# Nanobody design against a putative pterin-4-alpha-carbinolamine dehydratase

The target is a putative pterin-4-alpha-carbinolamine dehydratase from Sphingomonadaceae: MTALNDRELTAHLNSLPAWRHDAERKALHRRLSFATFADALAAMVRIGIEADKADHHPEWTNVYDRLDIWLTTHDVNGVTVRDIALARAIDAMFPA

The starting nanobody, numbered sequentially along its chain, is: EVQLLESGGGEVQPGGSLRLSCAASGFTFSSYGMSWYRQAPGKQREWVSTITSGGSTKYAESVKGRFTISRDNAKNTLYLQMSSLRAEDTAVYYCARGGKYIVVEDPGDVSVWGQGTLVTVKP

The two are predicted to dock like this:
């Protein structure tokens, strides 16, 4: 498995408008906001279960009602189709 | 087709009150979070408040304690009660549909906008 090149990444990101490429982390990034901490925690549980089924887990930070998610593939130090697939699953669970 | 129609704007003195309404149609209103945004002359559109489908509320720091967001799902109507109005509250106020579960604060992430209603707080 290899990291997506810039052309491939740009093409995928056109269909993932809620996500940005974080060049320093070599990751896809999305910030989710919720009304309460409880809602943010519930979202992490839903996402965590899906990530565990896919055997591909996010890096993330939760501060109160905010959740920041980074998706990267450490083996190749970059973004792969596995990151894209998880980003799509997250968007399906939490559409704008 | 999804439509949001704002009303209730007008001129008011500082310290006064207004109630904005947003009539929604074309979607299952009760299933979505709803938000108010505002745009002052020469400024970017900014988030004001959100109410979730479950009734939880969130407010921008600049309006906390002065504005109250509410909804009537039977009437497909979103409200914003504004009190203690100040000159800096002068703006066009927009109704926006949010996500089912998330709070959308960045206006670039909003998919459906109303046409806006002008609120003017006179000096």
């Amino acid at each position: 498995m290899t990291a997506l090149n810039d052309r491939e990444l740009t093409a995928h990101l056109n269909s993932l408008p809620a996500w940005r490429h974080d060049a320093e982390r070599k990751a896809l990034h999305r910030r989710l906001s919720f009304a309460t901490f409880a809602d943010a925690l519930a979202a992490m549980v839903r996402i965590g279960i899906e990530a565990d089924k896919a055997d591909h887990h996010p890096e993330w930070t939760n501060v109160y009602d905010r959740l920041d998610i980074w998706l990267t593939t450490h083996d190749v130090n970059g973004v792969t189709v596995r990151d894209i697939a998880l980003a799509r699953a997250i968007d399906a669970m939490f559409p704008a | 087709e999804v439509q949001l129609l704002e009303s209730g704007g007008g001129e008011v003195q500082p310290g006064g009150s207004l109630r904005l309404s947003c009539a929604a149609s074309g979607f299952t209103f009760s299933s979505y979070g709803m938000s108010w945004y505002r745009q002052a002359p020469g400024k970017q559109r900014e988030w004001v408040s959100t109410i979730t489908s479950g009734g939880s509320t969130k407010y921008a720091e600049s309006v906390k304690g002065r504005f109250t967001i509410s909804r009537d799902n039977a009437k497909n109507t979103l409200y914003l009660q504004m009190s203690s109005l100040r000159a800096e509250d002068t703006a066009v106020y927009y109704c926006a549909r949010g996500g089912k579960y998330i709070v959308v604060e960045d206006p670039g992430d909003v998919s459906v906008w109303g046409q806006g209603t002008l609120v003017t707080v006179k000096p």

All structures here are computer models, and every binding effect is predicted from them rather than measured.

1. Ser56Ile+Gly99Ala — predicted call: far better than the starting design. In the binder's CDR2, Ser56 only grazes target Ala35 and Thr36, whereas Ile56 rests against Ala35. In CDR3, Ala99 adds a methyl group that meets target Ala96. Binder Lys58 gains packing and a hydrogen bond to the backbone at target Ala35, and binder Val104 reaches target Ala96, although binder Val103 leaves Ala35. Better cover of two small nonpolar residues plausibly explains the gain, but neither substitution is tested alone. Both carry forward in the incumbent, the best design so far.

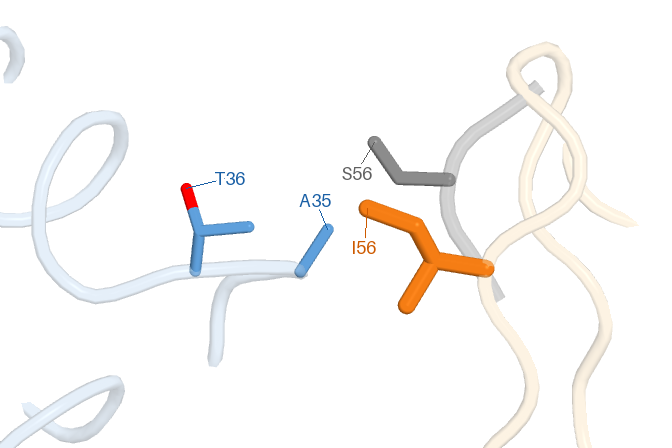
Ser56Ile beside target Ala35 and Thr36, with the old side chain gray, the new one orange and target residues blue. Only one of the repeated predictions is pictured each time, with dashes for its possible hydrogen bonds; a bond that most other predictions lack is treated as absent in the text.

2. After Ile56Asn, the binder is expected to roughly match the incumbent in affinity. The polar Asn56 makes only glancing contact with target Ala35, Thr36 and Asp39. Binder Lys58 and Val104 lose the contacts they gained in step 1, while binder Val103 returns to target Ala35. The contacts do not explain why these losses cost so little, but isoleucine seems not to be essential here. The incumbent keeps Ile56.

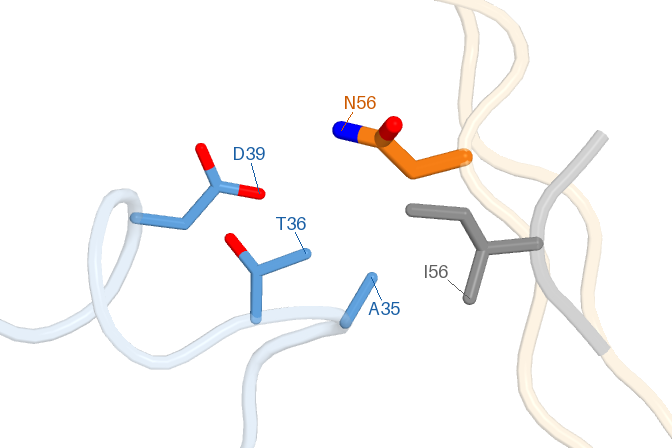
Ile56Asn beside target Ala35, Thr36 and Asp39.

3. The Ser31Asp+Ile102Tyr variant is assessed here, and its predicted binding is far weaker than the incumbent's. Binder Ser31, in CDR1, has no stable contact, whereas Ile102, in CDR3, nestles against target Leu32, Phe34 and Phe94. The variant cannot be placed reliably, so its contacts are unknown. A large ring with a hydroxyl may fit this hydrophobic patch poorly, though the new charge in CDR1 could also contribute.

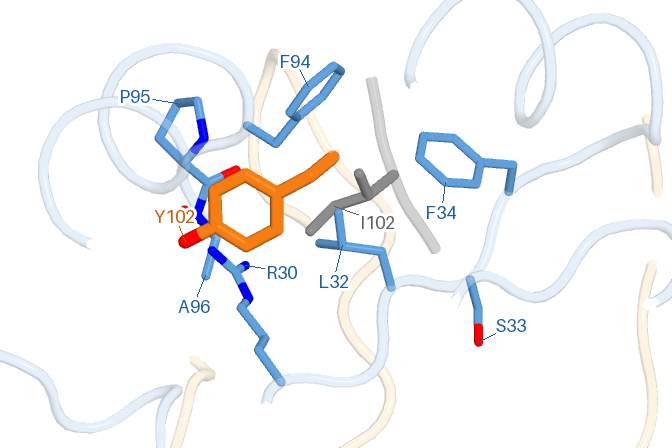
Ile102Tyr overlaid on the incumbent's pose, near target Leu32, Phe34 and Phe94.

4. With Thr52Tyr+Ile102Asp, the modelled binder appears to hold the target far less tightly. Binder Thr52, in CDR2, only brushes target Ala35 in the incumbent, and the variant has no dependable binding geometry. Aspartate at binder position 102 would bring a charge against nonpolar side chains, where shedding water is costly. That is a likely cause, but the added bulk of Tyr52 cannot be excluded.

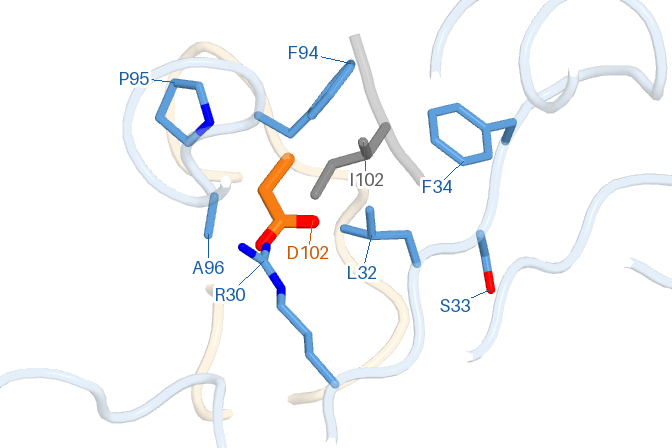
Ile102Asp overlaid on the incumbent's pose, near target Leu32, Phe34 and Phe94.

5. The binder bearing Ile102Gln+Asp106Ile is predicted to underperform the incumbent by a wide margin. Its position on the target is uncertain. Binder Asp106, in CDR3, lies at the edge of contact with target Arg20, so isoleucine may remove a weak attraction, while Gln102 offers an amide to the hydrophobic patch. Three different replacements of Ile102 now accompany large losses, which suggests that it matters, although each comes with a second substitution.

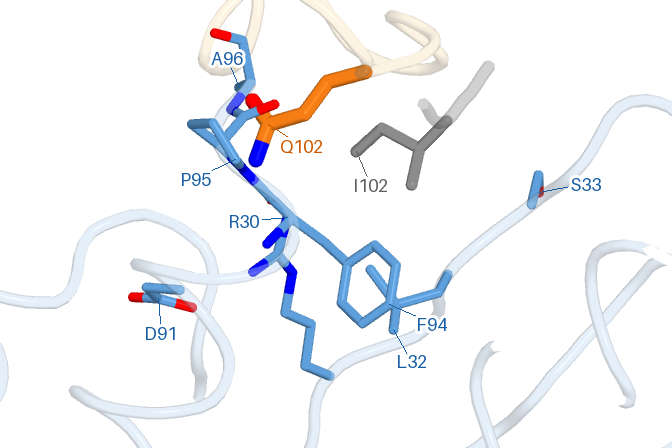
Ile102Gln overlaid on the incumbent's pose, near target Leu32, Ser33 and Phe94.

6. Thr52Phe+Ile56Phe — predicted call: far worse. Both CDR2 rings find contacts, Phe52 with target Ala35 and Phe56 with target Ala35 and Thr36. However, the binder shifts, separating its Ile102 from target Phe94 and its Val103 from target Phe34. The added bulk seems to gain local contact at the expense of more valuable CDR3 packing.

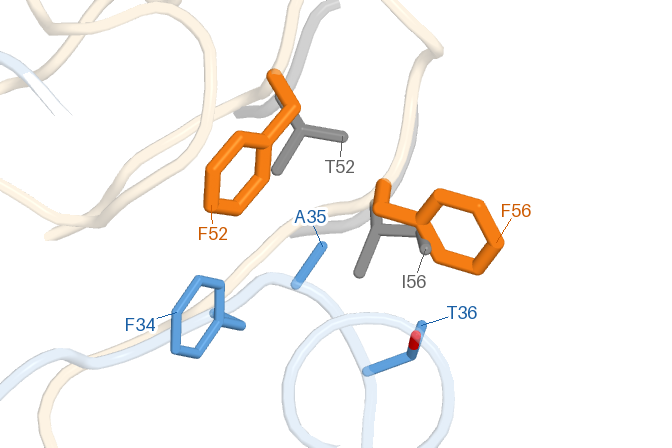
Thr52Phe+Ile56Phe beside target Phe34, Ala35 and Thr36.

7. After Val103Ile+Glu105Asp, the binder is expected to show a large loss in affinity. In the incumbent's CDR3, Val103 forms a backbone-to-backbone hydrogen bond with target Ser33 and lies against Ser33 and Phe34, while binder Glu105 just skims Ser33. Both substitutions are conservative, one adding a carbon and the other removing one, yet no convincing complex emerges. The contacts do not explain a loss this large.

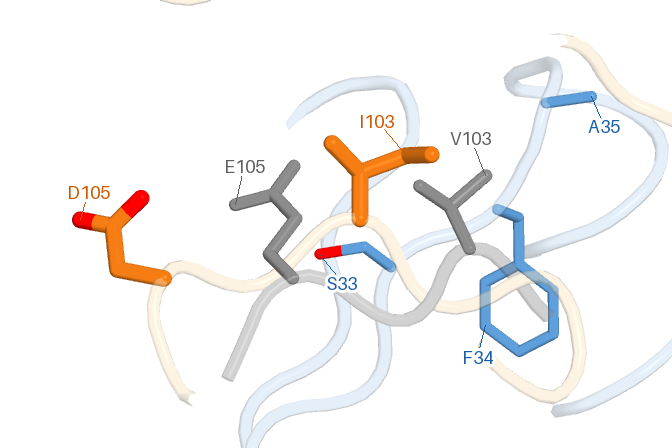
Val103Ile+Glu105Asp overlaid on the incumbent's pose, near target Ser33, Phe34 and Ala35.

8. The variant under review is Val103Thr+Asp109Phe, and its computed binding is much weaker than the incumbent's. Threonine keeps valine's branched shape but would put a hydroxyl near target Phe34. Binder Asp109, also in CDR3, lightly touches target Pro17, Ala18 and Ala96, where phenylalanine would need more room. Without a trustworthy placement, either added polarity or added bulk could be responsible.

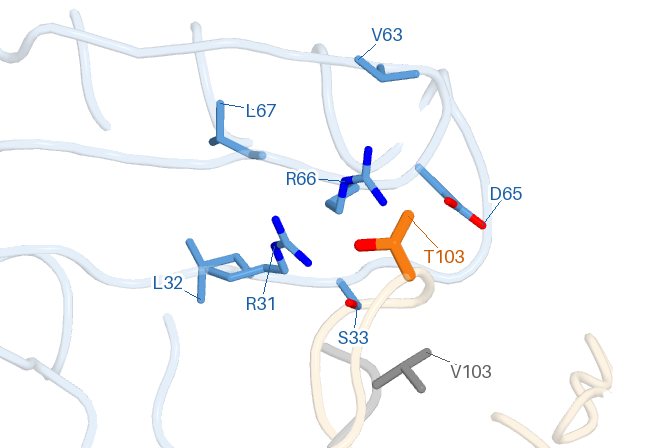
Val103Thr overlaid on the incumbent's pose, with target Arg31, Leu32, Ser33 and Asp65.

9. With Tyr101Trp+Val103Thr, the binder is predicted to bind far less tightly. The incumbent's Tyr101, in CDR3, makes only marginal contact with target Phe34, Met93 and Phe94. A larger ring might fill that space or crowd the neighbouring binder Ile102, but the modelled complex is too uncertain to tell. Val103Thr is shared with the previous step, making it a suspect without isolating it.

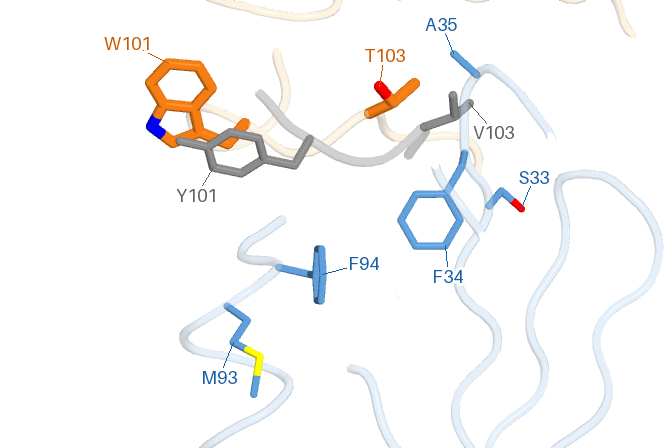
Tyr101Trp+Val103Thr overlaid on the incumbent's pose, near target Ser33, Phe34, Met93 and Phe94.

10. The binder bearing Val103Ile+Val104Met falls far short of the incumbent in the predictions. The incumbent's Val104 sits against target Ala96, and methionine replaces its compact branch with a long, flexible chain. The variant settles into no clear pose. Enlarging two adjacent CDR3 residues may disturb the backbone pairing with target Ser33, or methionine alone may fit badly.

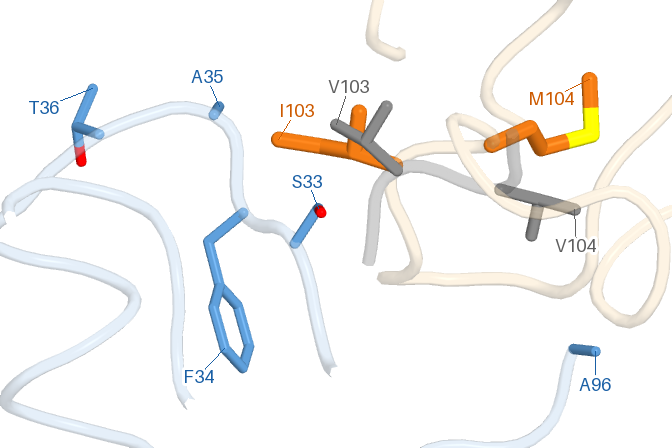
Val103Ile+Val104Met overlaid on the incumbent's pose, near target Ser33, Phe34 and Ala96.

11. Ala99Val — predicted call: far worse. Here the loss belongs to a single substitution. Binder Ala99 already fits against target Ala96, and with two more methyl groups the binder can no longer be positioned with confidence. The site probably has room for alanine but not for a branched side chain, or the branch alters the shape of CDR3.

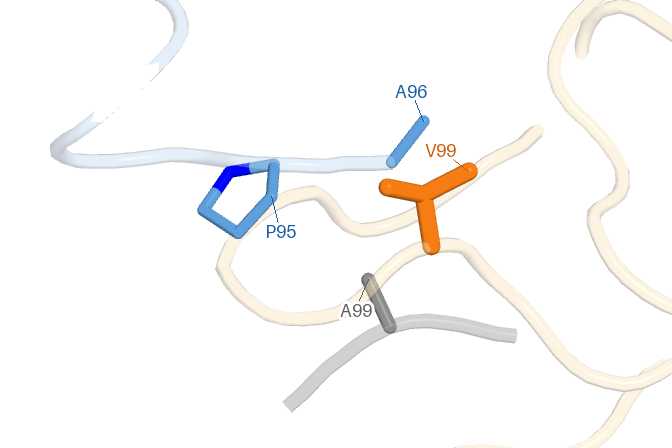
Ala99Val overlaid on the incumbent's pose, near target Pro95 and Ala96.

12. After Val103Thr+Asp109Tyr, predicted affinity drops far below the incumbent's. As in step 8, a polar group near target Phe34 comes with an aromatic ring near target Pro17 and Ala18, and the new contacts cannot be established. All three variants containing Thr103 fare badly, consistent with a need for a nonpolar side chain there. Whether binder position 109 could accept a ring by itself remains unknown.

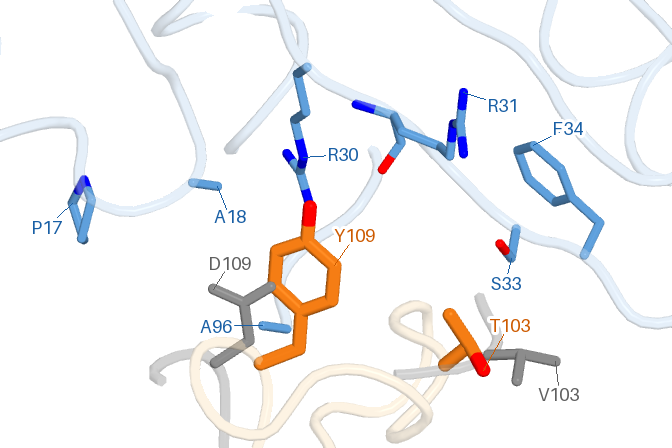
Val103Thr+Asp109Tyr overlaid on the incumbent's pose, near target Pro17, Ala18, Ser33 and Phe34.

13. For the Lys58Tyr variant, modelled binding is far weaker than the incumbent's. Binder Lys58, in CDR2, forms a salt bridge with target Asp65, lies along target Ala35 and donates a hydrogen bond to its backbone. Tyrosine has neither the positive charge nor the flexible reach, and the variant finds no reliable placement. Losing the salt bridge is a likely cause, since step 2 gives up the Ala35 contacts at little apparent cost.

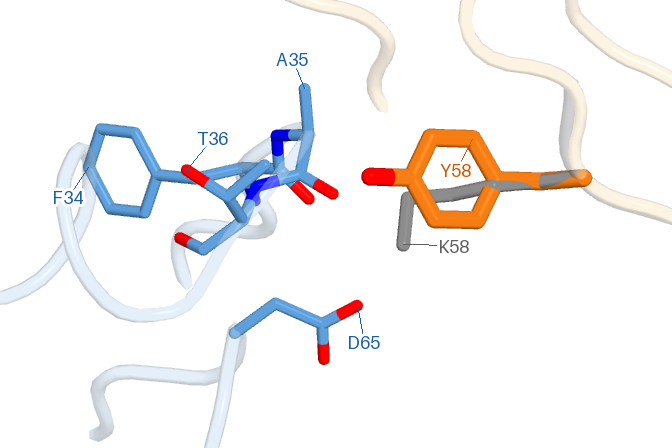
Lys58Tyr overlaid on the incumbent's pose, near target Ala35 and Asp65.

14. With Val103Ile+Asp109Gln, the modelled binder appears to bind more tightly. Ile103 keeps valine's backbone hydrogen bond to target Ser33 and its packing with Ser33 and Phe34. Gln109 turns aspartate's loose approach into a hydrogen bond with the backbone of target Pro17 and close contact with target Ala18. The new contacts point to Gln109, though the pair shares the credit. Ile103 is tolerated here, which shifts suspicion in steps 7 and 10 toward Glu105Asp and Val104Met, or toward those combinations. This variant becomes the incumbent.

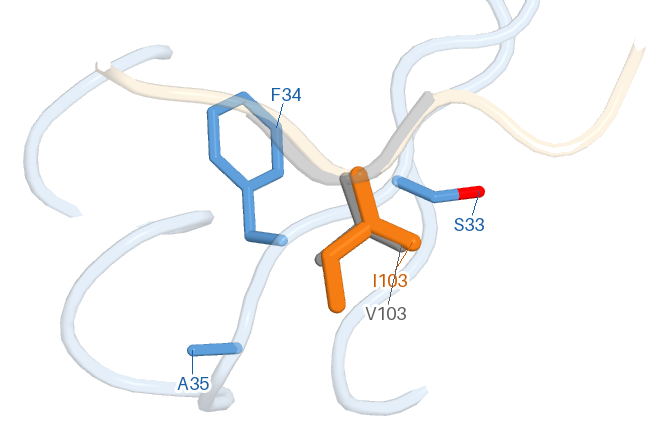
Val103Ile beside target Ser33, Phe34 and Ala35.

15. The binder bearing Lys58Phe+Gln109Leu is computed to underperform the new incumbent severely. No well-defined complex results. Phe58 cannot keep the salt bridge with target Asp65, and the Leu109 side chain cannot hydrogen-bond to target Pro17. The resemblance to step 13 implicates the loss of lysine, but this pair alone cannot settle the matter.

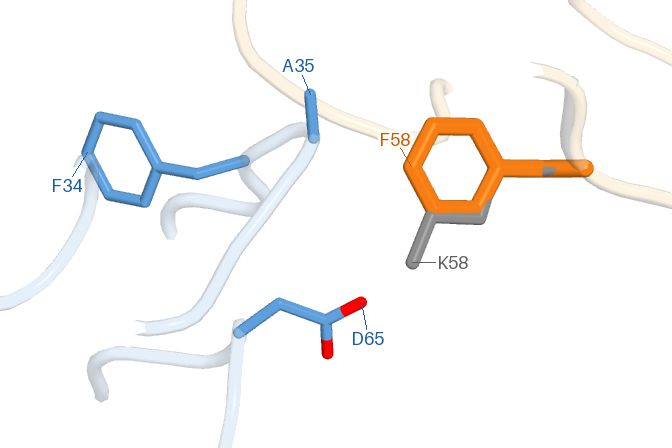
Lys58Phe overlaid on the incumbent's pose, near target Phe34, Ala35 and Asp65.

16. Gln109Leu — predicted call: better. Leucine gives up the hydrogen bond to target Pro17 but fits against both Pro17 and Ala18, and binder Asp106 gains a salt bridge with target Arg20. A nonpolar side chain plausibly suits these two loop residues and may help CDR3 settle where the charge pair can form. The result also points to Lys58Phe as the source of the loss in step 15. Leu109 is kept.

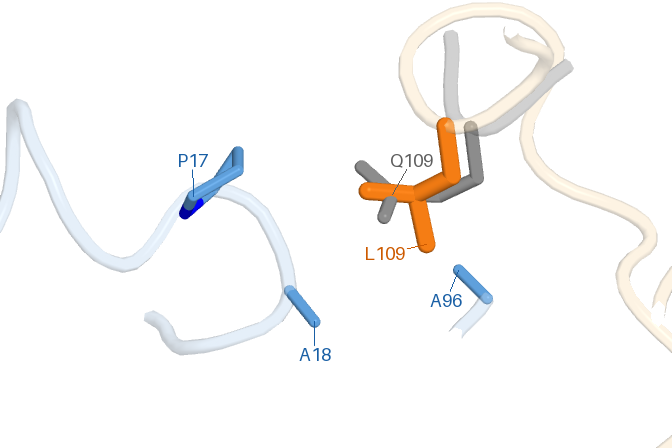
Gln109Leu beside target Pro17, Ala18 and Ala96.

The best design overall is Ser56Ile+Gly99Ala+Val103Ile+Asp109Leu. Its interface is modelled with confidence, and it is predicted to bind far better than the starting nanobody.

Its sequence is: EVQLLESGGGEVQPGGSLRLSCAASGFTFSSYGMSWYRQAPGKQREWVSTITSGGITKYAESVKGRFTISRDNAKNTLYLQMSSLRAEDTAVYYCARGAKYIIVEDPGLVSVWGQGTLVTVKP

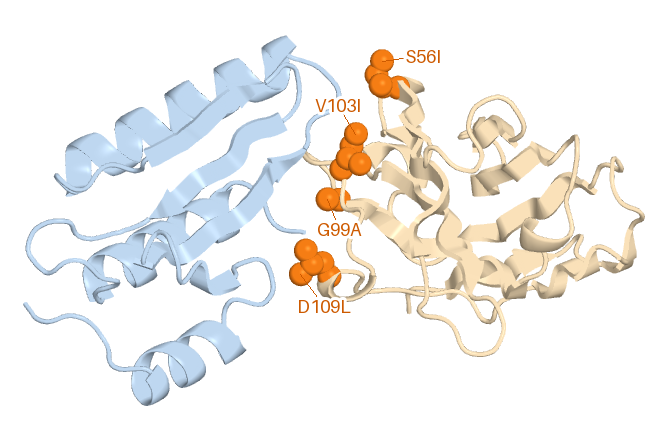
The final complex, with the target pale blue, the binder pale orange and side chains that differ from the start as orange spheres.

For this target, the predictions favor a CDR3 that presents aliphatic side chains of closely matched size. Binder Ile102 covers target Leu32, Phe34 and Phe94, while isoleucine or valine at binder position 103 pairs its backbone with target Ser33. The binder's compact Ala99 and Val104 meet target Ala96, and at binder position 109 leucine is preferred to glutamine against target Pro17 and Ala18. Salt bridges complete the interface, from binder Lys58 to target Asp65 and from binder Asp106 to target Arg20. Binder Ile56 covers target Ala35, although asparagine does about as well.

The predictions argue most directly against valine at binder position 99 and an aromatic ring in place of Lys58. On the weaker evidence of paired substitutions, they also disfavor polar or charged residues at binder position 102, threonine at 103, methionine at 104, aspartate at 105, and phenylalanines at 52 and 56 together.